Researcher: A binder for this site on the bacterial protein TraP faces a mixed surface, where leucines and a tryptophan lie among charged side chains and backbone groups. It has to cover the greasy parts without leaving the polar ones short of partners.

The target sequence is: MSGPTMAPVDGRRELKPEGHELLLIANESRLLDKVVNGAWQSNYIGSRGGLPKGLYDLTGAERPGKTGATKSFEGNVLHVDKKHVYQLQSNDKGKSNMVRHDLSLYKSPPDIGSMTKVDYVRGAGQVVGREQTLER

The starting minibinder, 86 residues long, is: MRREREEERRALIAAVAGEMSYARRTSSLSPRQIADNLIDILVDQGVSEREFRRILRDHGFPNERALLRQFGEEQRRERRKAAAAQ

Backbone model:
Amino acid sequence: MSGPTMAPVDGRRELKPEGHELLLIANESRLLDKVVNGAWQSNYIGSRGGLPKGLYDLTGAERPGKTGATKSFEGNVLHVDKKHVYQLQSNDKGKSNMVRHDLSLYKSPPDIGSMTKVDYVRGAGQVVGREQTLER
Amino acid sequence: MRREREEERRALIAAVAGEMSYARRTSSLSPRQIADNLIDILVDQGVSEREFRRILRDHGFPNERALLRQFGEEQRRERRKAAAAQ
Repeated sequence: MSGPTMAPVDGRRELKPEGHELLLIANESRLLDKVVNGAWQSNYIGSRGGLPKGLYDLTGAERPGKTGATKSFEGNVLHVDKKHVYQLQSNDKGKSNMVRHDLSLYKSPPDIGSMTKVDYVRGAGQVVGREQTLER
Repeated sequence: MRREREEERRALIAAVAGEMSYARRTSSLSPRQIADNLIDILVDQGVSEREFRRILRDHGFPNERALLRQFGEEQRRERRKAAAAQ
């Protein structure tokens, strides 16, 4: 069960594997929830900064490099850790999806809230330019 | 499409309610903080009081009356914030 949100409440909602991470954006805050020693821990990691409120499954994010995708992903950066950049992809159909990119694709860690576009060809990703086309 | 967006909204709402309810039992957040976060997200998604009541029943949240009151307060607060930003 992957996507921008967690799976529906059913037989699996009460426990996630050790190390499972969620990003909670609510009450003008970004909180990182992680399963540590069999229990959820919640840590404040910054202000909301205009990002869309929600509960985002970081561990369950789509992984184009792993799936071998040939596809373009565009959207705001919601979270960055030591190895990955997490993007909330929006397409022209209004669908949202959490996508994880290797941090190594970037020259430097992108800012939280910035727009990023990553093109994949059979799982090989390349960050596309900087934003500049929507002036005027 | 309208249908796809509404399905995603519904799934998000269900996932948020479920995770917040579950996290309440095993989280460092207090029950009040969990309720506040849940309500904040649901109001942002345009959830009606009727929908919220259904969510509370479907996910077995206790204290329905108090949560409904809090939800209404948050709806009013969000409307005031939006008006002030205009």

Modeller: All the structures and binding outcomes here are computed, not measured. The binder sets its first two helices and the loop between them against the target's strands and loops. Each round mutates the running best binder and is judged against it.

Researcher: Binder E19, in helix 1, rests on target L55. What does E19D do?

Modeller: It is predicted to diminish binding, and the variant has no reliable placement. Aspartate keeps the charge but is one carbon shorter, so it may reach L55 less well.

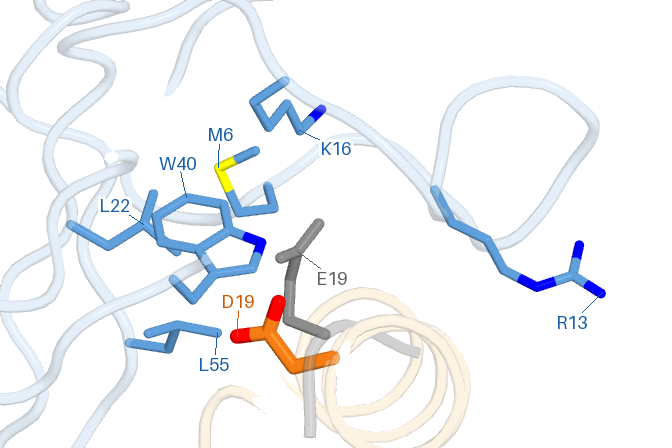
E19D laid onto the earlier pose, with the old side chain gray, the new one orange, and target residues including L22, W40 and L55 blue. Only one of the repeated predictions is pictured each time, with dashes for its possible hydrogen bonds; the discussion ignores those that don't recur across predictions.

Researcher: And I41H? That helix 2 isoleucine lies against target A26 and G54.

Modeller: That is a predicted loss, with no dependable pose to inspect. These small target residues probably suit a nonpolar neighbour better than a polar ring.

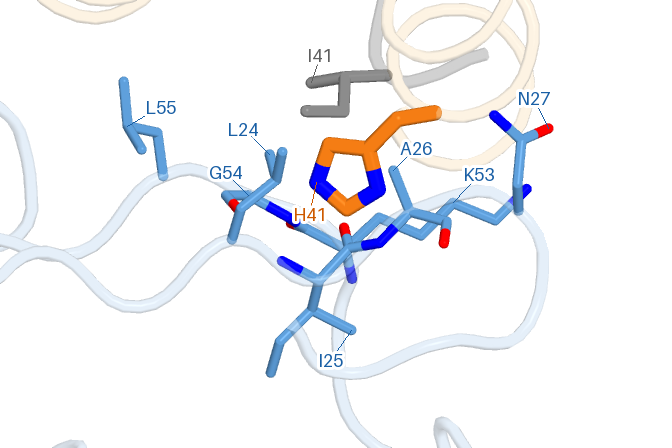
I41H laid onto the earlier pose, near target A26, K53 and G54.

Researcher: Binder D40, also in helix 2, touches target N27 and K53, hydrogen bonding to the backbone of the first and forming a salt bridge with the second. What about D40V?

Modeller: It comes out behind in the prediction. Its placement is uncertain, but a valine side chain can make neither polar interaction, which is the likely cost.

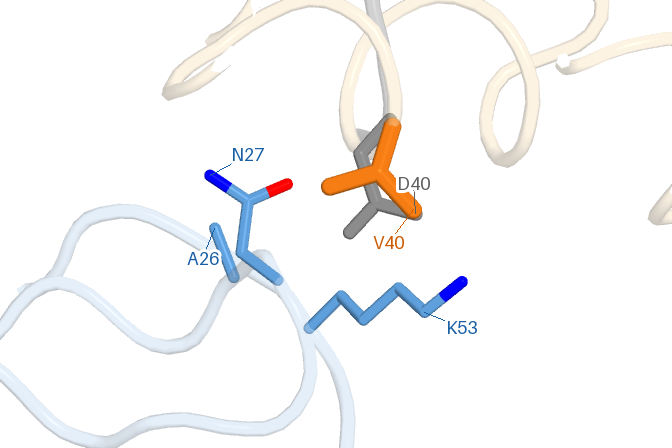
D40V with target A26, N27 and K53.

Researcher: A15V changes a helix 1 alanine that just grazes target L55. How does it fare?

Modeller: It is expected to hurt, so the starting design remains the running best. No clear pose emerges. Branched valine may crowd the spot, or simply suit the helix less well.

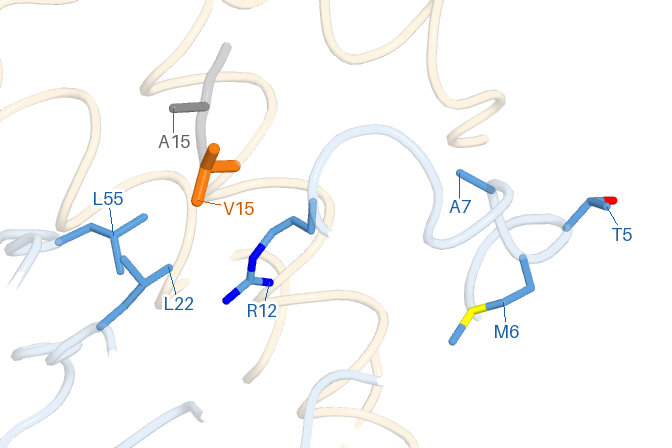
A15V with target residues including M6, L22 and L55.

Researcher: In the binder's connecting loop, T26 shares a backbone hydrogen bond with target W40. What happens with T26G?

Modeller: It is a predicted gain and becomes the running best. The glycine only brushes target A39 and W40, and binder Y22 loses its contact with target R13, so the contacts don't explain the result. Glycine may let the loop adopt a shape that other residues find strained.

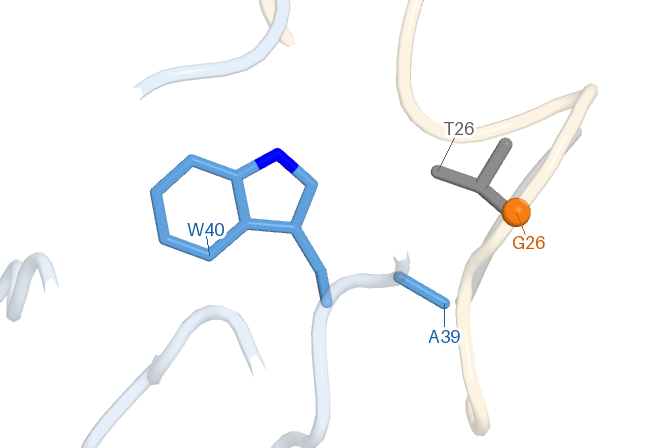
T26G beside target A39 and W40.

Researcher: In that design, binder E19 rests on target L55 and sits near the like charge of target D33. What does E19H do?

Modeller: It is predicted to boost binding and is carried forward. The histidine contacts target L22, D33, W40 and L55 and hydrogen bonds to D33, while binder V16 picks up contact with L55. The likely benefit is that a repulsion gives way to a hydrogen bond, with a ring covering the nonpolar surface around it.

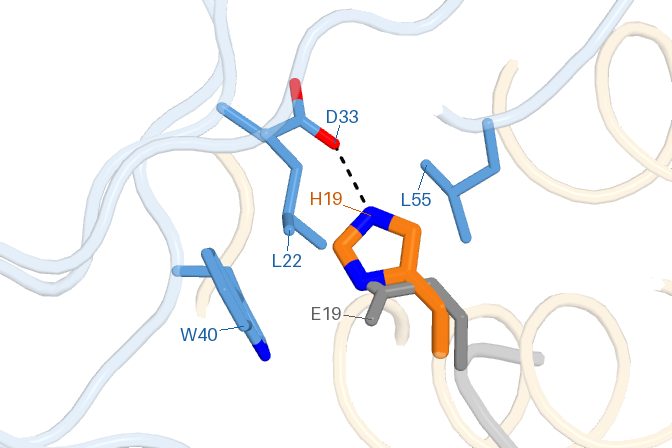
E19H among target L22, D33, W40 and L55.

Researcher: Does H19Y, replacing that histidine beside target D33, change anything?

Modeller: The prediction is about level, so histidine stays. Tyrosine touches the same target residues and also hydrogen bonds to D33, suggesting that either ring with a donor group can serve.

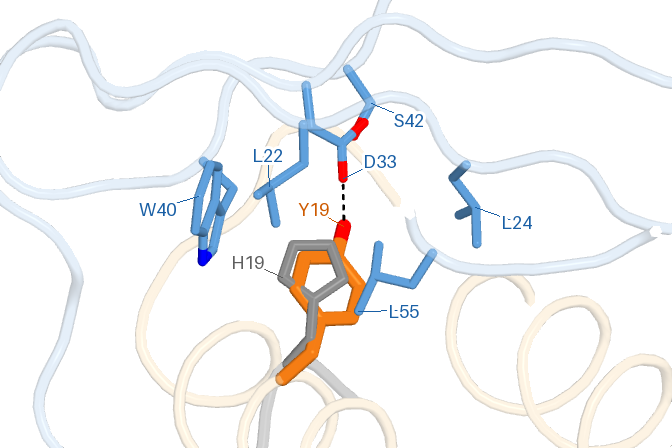
H19Y with target residues including L22, D33, W40 and L55.

Researcher: Binder E8, early in helix 1, lies along target K95 and hydrogen bonds to the backbone of target S96. How does E8M do?

Modeller: It gives a far poorer predicted binder that cannot be placed with confidence. Methionine has similar reach but lacks the carboxylate, so the link to the S96 backbone is probably an important anchor.

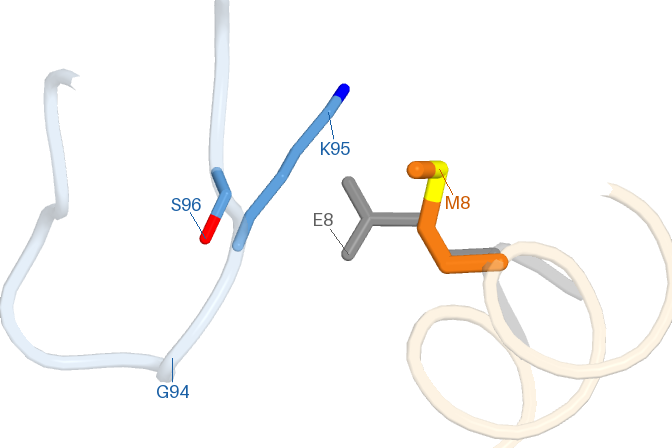
E8M laid onto the earlier pose, beside target G94, K95 and S96.

Researcher: G26A adds a methyl to the loop glycine that skims target A39 and W40. What follows?

Modeller: A large predicted loss, with no trustworthy pose. Both alanine and threonine trail glycine here, which suggests that the loop needs glycine's backbone freedom or has little room for a side chain.

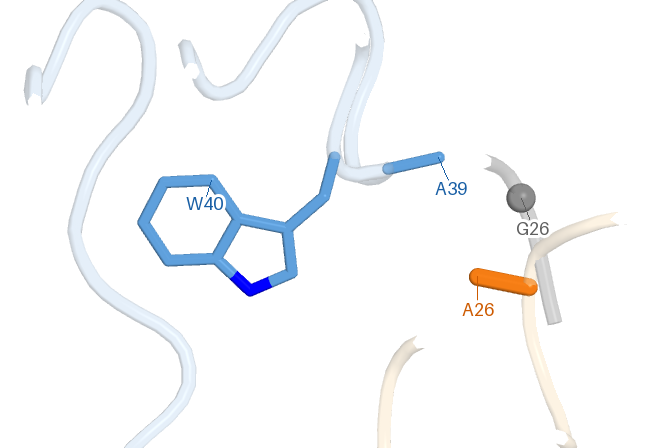
G26A laid onto the earlier pose, next to target A39 and W40.

Researcher: Binder R24, in helix 1, has no consistent contact with the target. What about R24F?

Modeller: It comes out far behind in the prediction, and its placement is unresolved. The contacts offer no explanation. Arginine might support the binder's own structure near the loop.

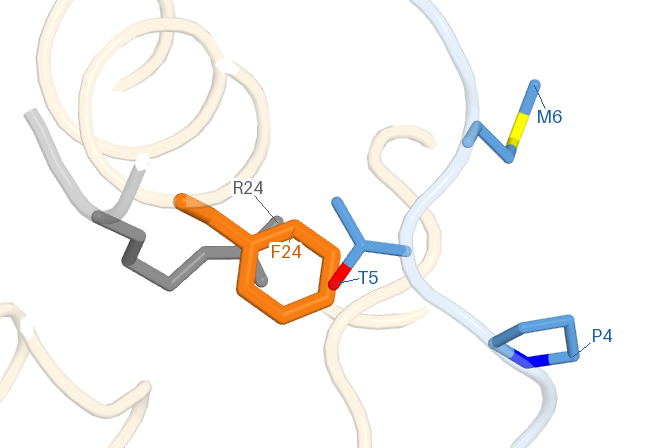
R24F laid onto the earlier pose, with target P4, T5 and M6.

Researcher: And S27Y, at a loop serine in light contact with target W40 and S42?

Modeller: That is expected to hurt badly. With no reliable pose, I can only infer that tyrosine is too bulky where the loop approaches the target strand.

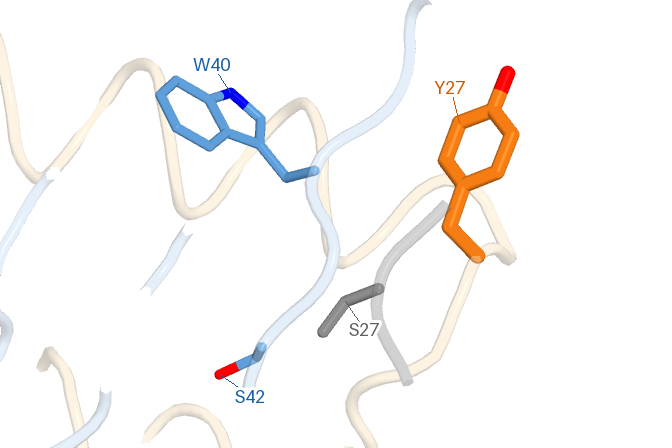
S27Y laid onto the earlier pose, by target W40 and S42.

Researcher: I41L swaps the isoleucine over target A26 and G54 for its isomer. How does that compare?

Modeller: It is predicted to diminish binding. Leucine meets target K53 and G54 but gives up A26, and binder N37 loses its contact with A26 too. Taken with the histidine result, this suggests that the spot selects for shape as well as nonpolar character.

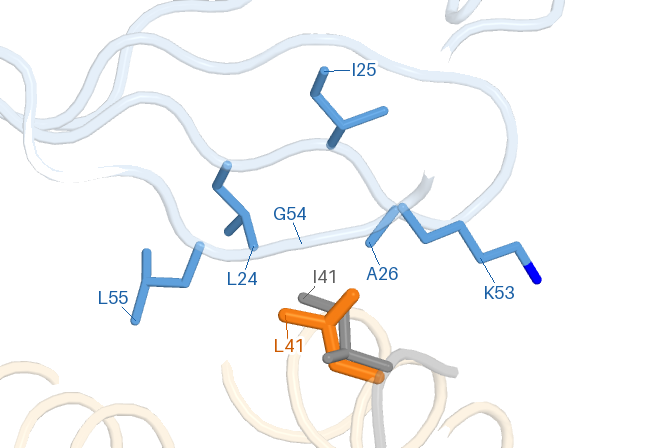
I41L with target residues including A26, K53 and G54.

Researcher: E8A+L38Y changes both the glutamate that engages target K95 and S96 and a helix 2 leucine that scarcely reaches target L24. What is the outcome?

Modeller: A large predicted loss. The tyrosine settles against L24, while the alanine only grazes target G94. Losing the glutamate's hydrogen bond would fit the E8M result, but neither mutation appears alone, so the blame can't be assigned.

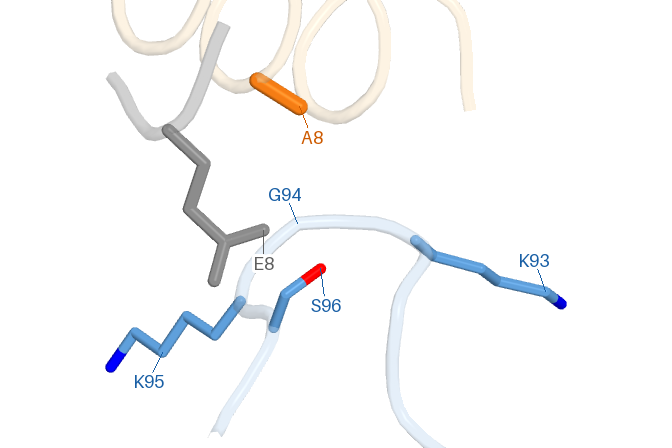
E8A with target K93, G94, K95 and S96.

Researcher: Binder N37, in helix 2, sits on target L24 and A26 and hydrogen bonds to target N27. What does N37M do?

Modeller: It comes out far ahead in the prediction, joining T26G and E19H in the running best. Methionine touches target L24, A26 and N27 and extends to L31. The asparagine's hydrogen bond goes, as does a backbone hydrogen bond from binder D36 to target N27. Covering this largely nonpolar patch with a flexible, greasy side chain apparently outweighs both.

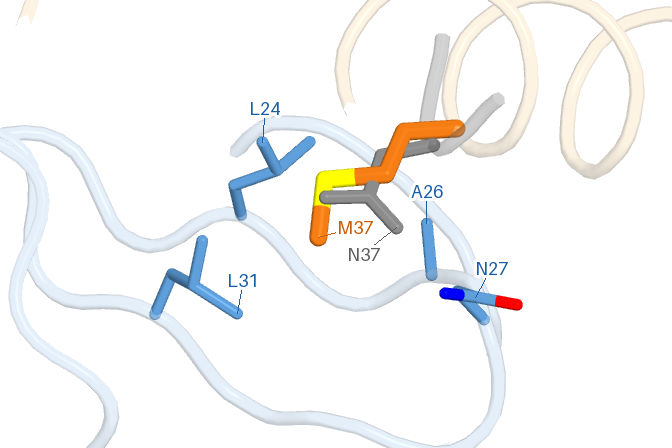
N37M among target L24, A26, N27 and L31.

Researcher: Binder H59, in helix 3, now leans on target R13. What about H59Y?

Modeller: Predicted binding is essentially unchanged, and the running best stays as it is. Tyrosine contacts target R12 instead, while binder G26 and S28 lose the backbone hydrogen bonds they make with target W40 in the running best. These changes may offset each other or matter little.

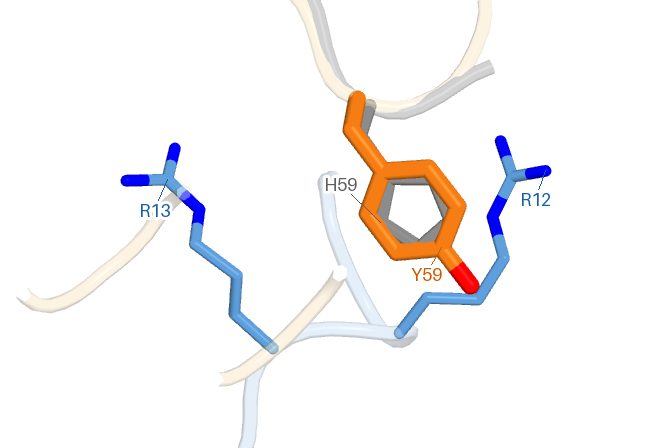
H59Y near target R12 and R13.

Researcher: D40E lengthens the aspartate that links the target's N27 backbone and K53. How does it fare?

Modeller: It makes a poorer predicted binder. Glutamate keeps both links but comes close to the like charge of target E28. Binder R5 and E8 gain hydrogen bonds to target K93 and S96 respectively, yet the loop's backbone bonds to target W40 disappear, and binder D44 leaves target K53. The extra length probably brings repulsion and nudges the binder out of position.

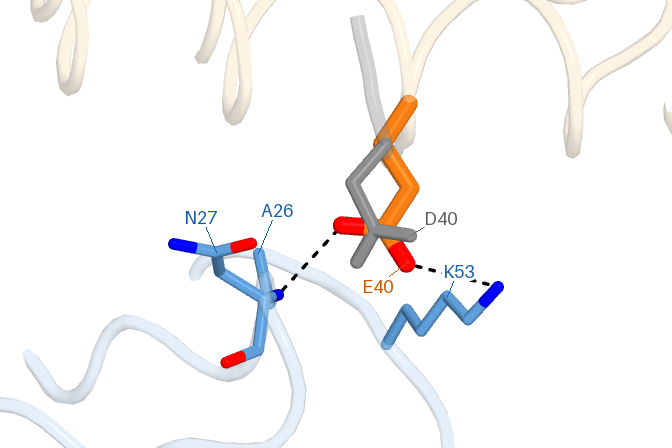
D40E beside target A26, N27 and K53.

Researcher: Binder R5, in the loop before helix 1, makes only glancing contact with target G94. What happens with R5T?

Modeller: It is roughly a tie in the prediction, so it isn't kept. The pose shifts, and threonine just brushes target K93 and G94. Neither side chain seems to contribute much.

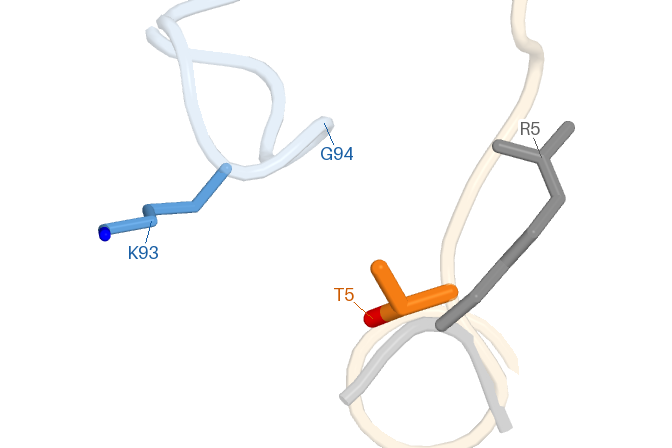
R5T near target K93 and G94.

Researcher: And D40H, replacing the aspartate paired with target K53 and the N27 backbone?

Modeller: It is predicted to diminish binding sharply, leaving no dependable pose. Histidine cannot supply the negative charge for K53. With valine and glutamate also behind, the position appears to need both aspartate's charge and its short reach.

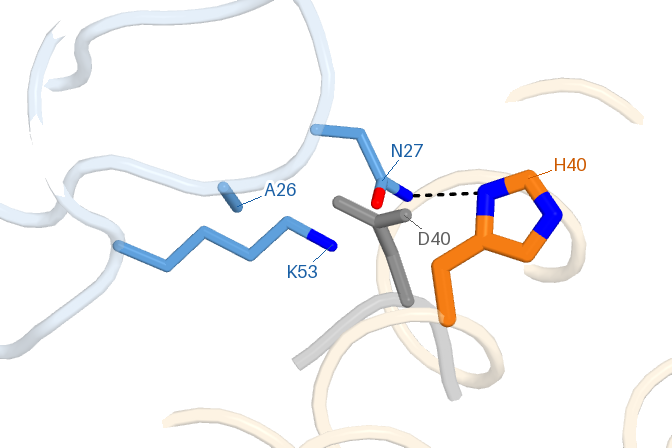
D40H with target A26, N27 and K53.

Researcher: R5N+H59Y changes the arginine grazing target G94 and the histidine resting on target R13. What does this round give?

Modeller: The pair is expected to help and is carried forward. The asparagine sits against G94, while the tyrosine has no persistent target contact. Binder R3 gains hydrogen bonds to the target's K53 backbone and Y56, and binder M20 meets target L24, though binder G26 loses its backbone bond to target W40. H59Y alone is neutral, so the gain probably comes from R5N or from the combination, perhaps by repositioning the binder's N-terminus.

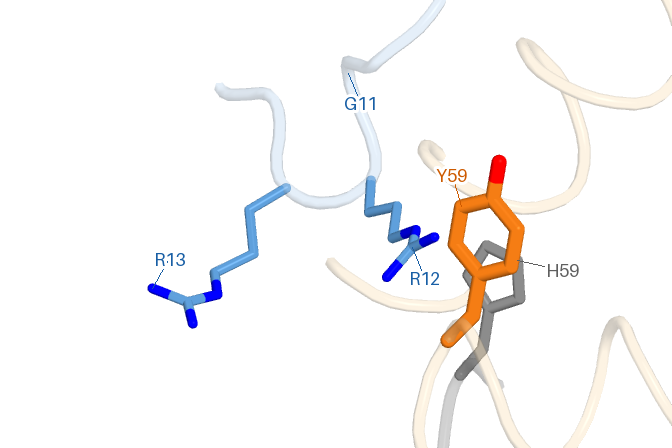
H59Y with target G11, R12 and R13.

Researcher: Which design is the best overall?

Modeller: The one carrying R5N+E19H+T26G+N37M+H59Y. It is a far better predicted binder than the start, and its interface is modelled with confidence.

Its sequence is: MRRENEEERRALIAAVAGHMSYARRGSSLSPRQIADMLIDILVDQGVSEREFRRILRDYGFPNERALLRQFGEEQRRERRKAAAAQ

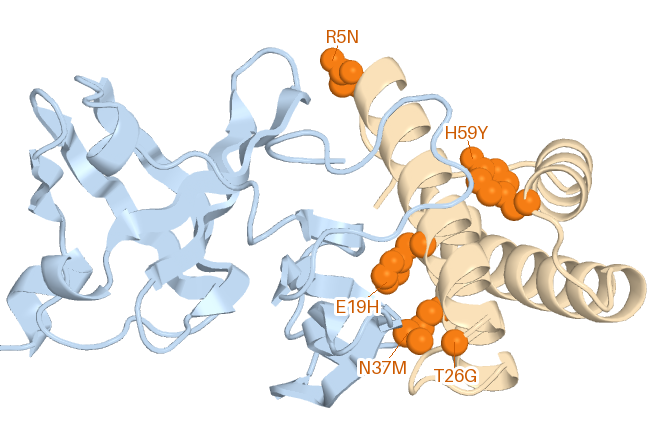
The whole final complex, with the target pale blue, the binder pale orange and the side chains that differ from the start as orange spheres.

Researcher: What does this target want from a binder?

Modeller: The predictions favor well-fitted nonpolar contacts flanked by precise polar ones. On binder helix 2, that means methionine at 37 over target L24, A26 and L31, isoleucine at 41 over target A26 and G54, and aspartate at 40 joining the target's K53 and N27 backbone. On helix 1, they favor glutamate at 8 for the target's S96 backbone, and histidine or tyrosine at 19 to bond with target D33 while covering L22, W40 and L55. The binder's connecting loop does best with glycine at 26 and a small residue at 27, beside target W40. The case for asparagine at 5 and tyrosine at 59 rests only on the pair.

The predictions disfavor an acid at binder position 19, a longer or uncharged residue at 40, leucine or histidine at 41, loss of the carboxylate at 8, and added bulk at 26 or 27. Valine at 15 and phenylalanine at 24 are also predicted losses, so a position with little target contact is not necessarily free to change.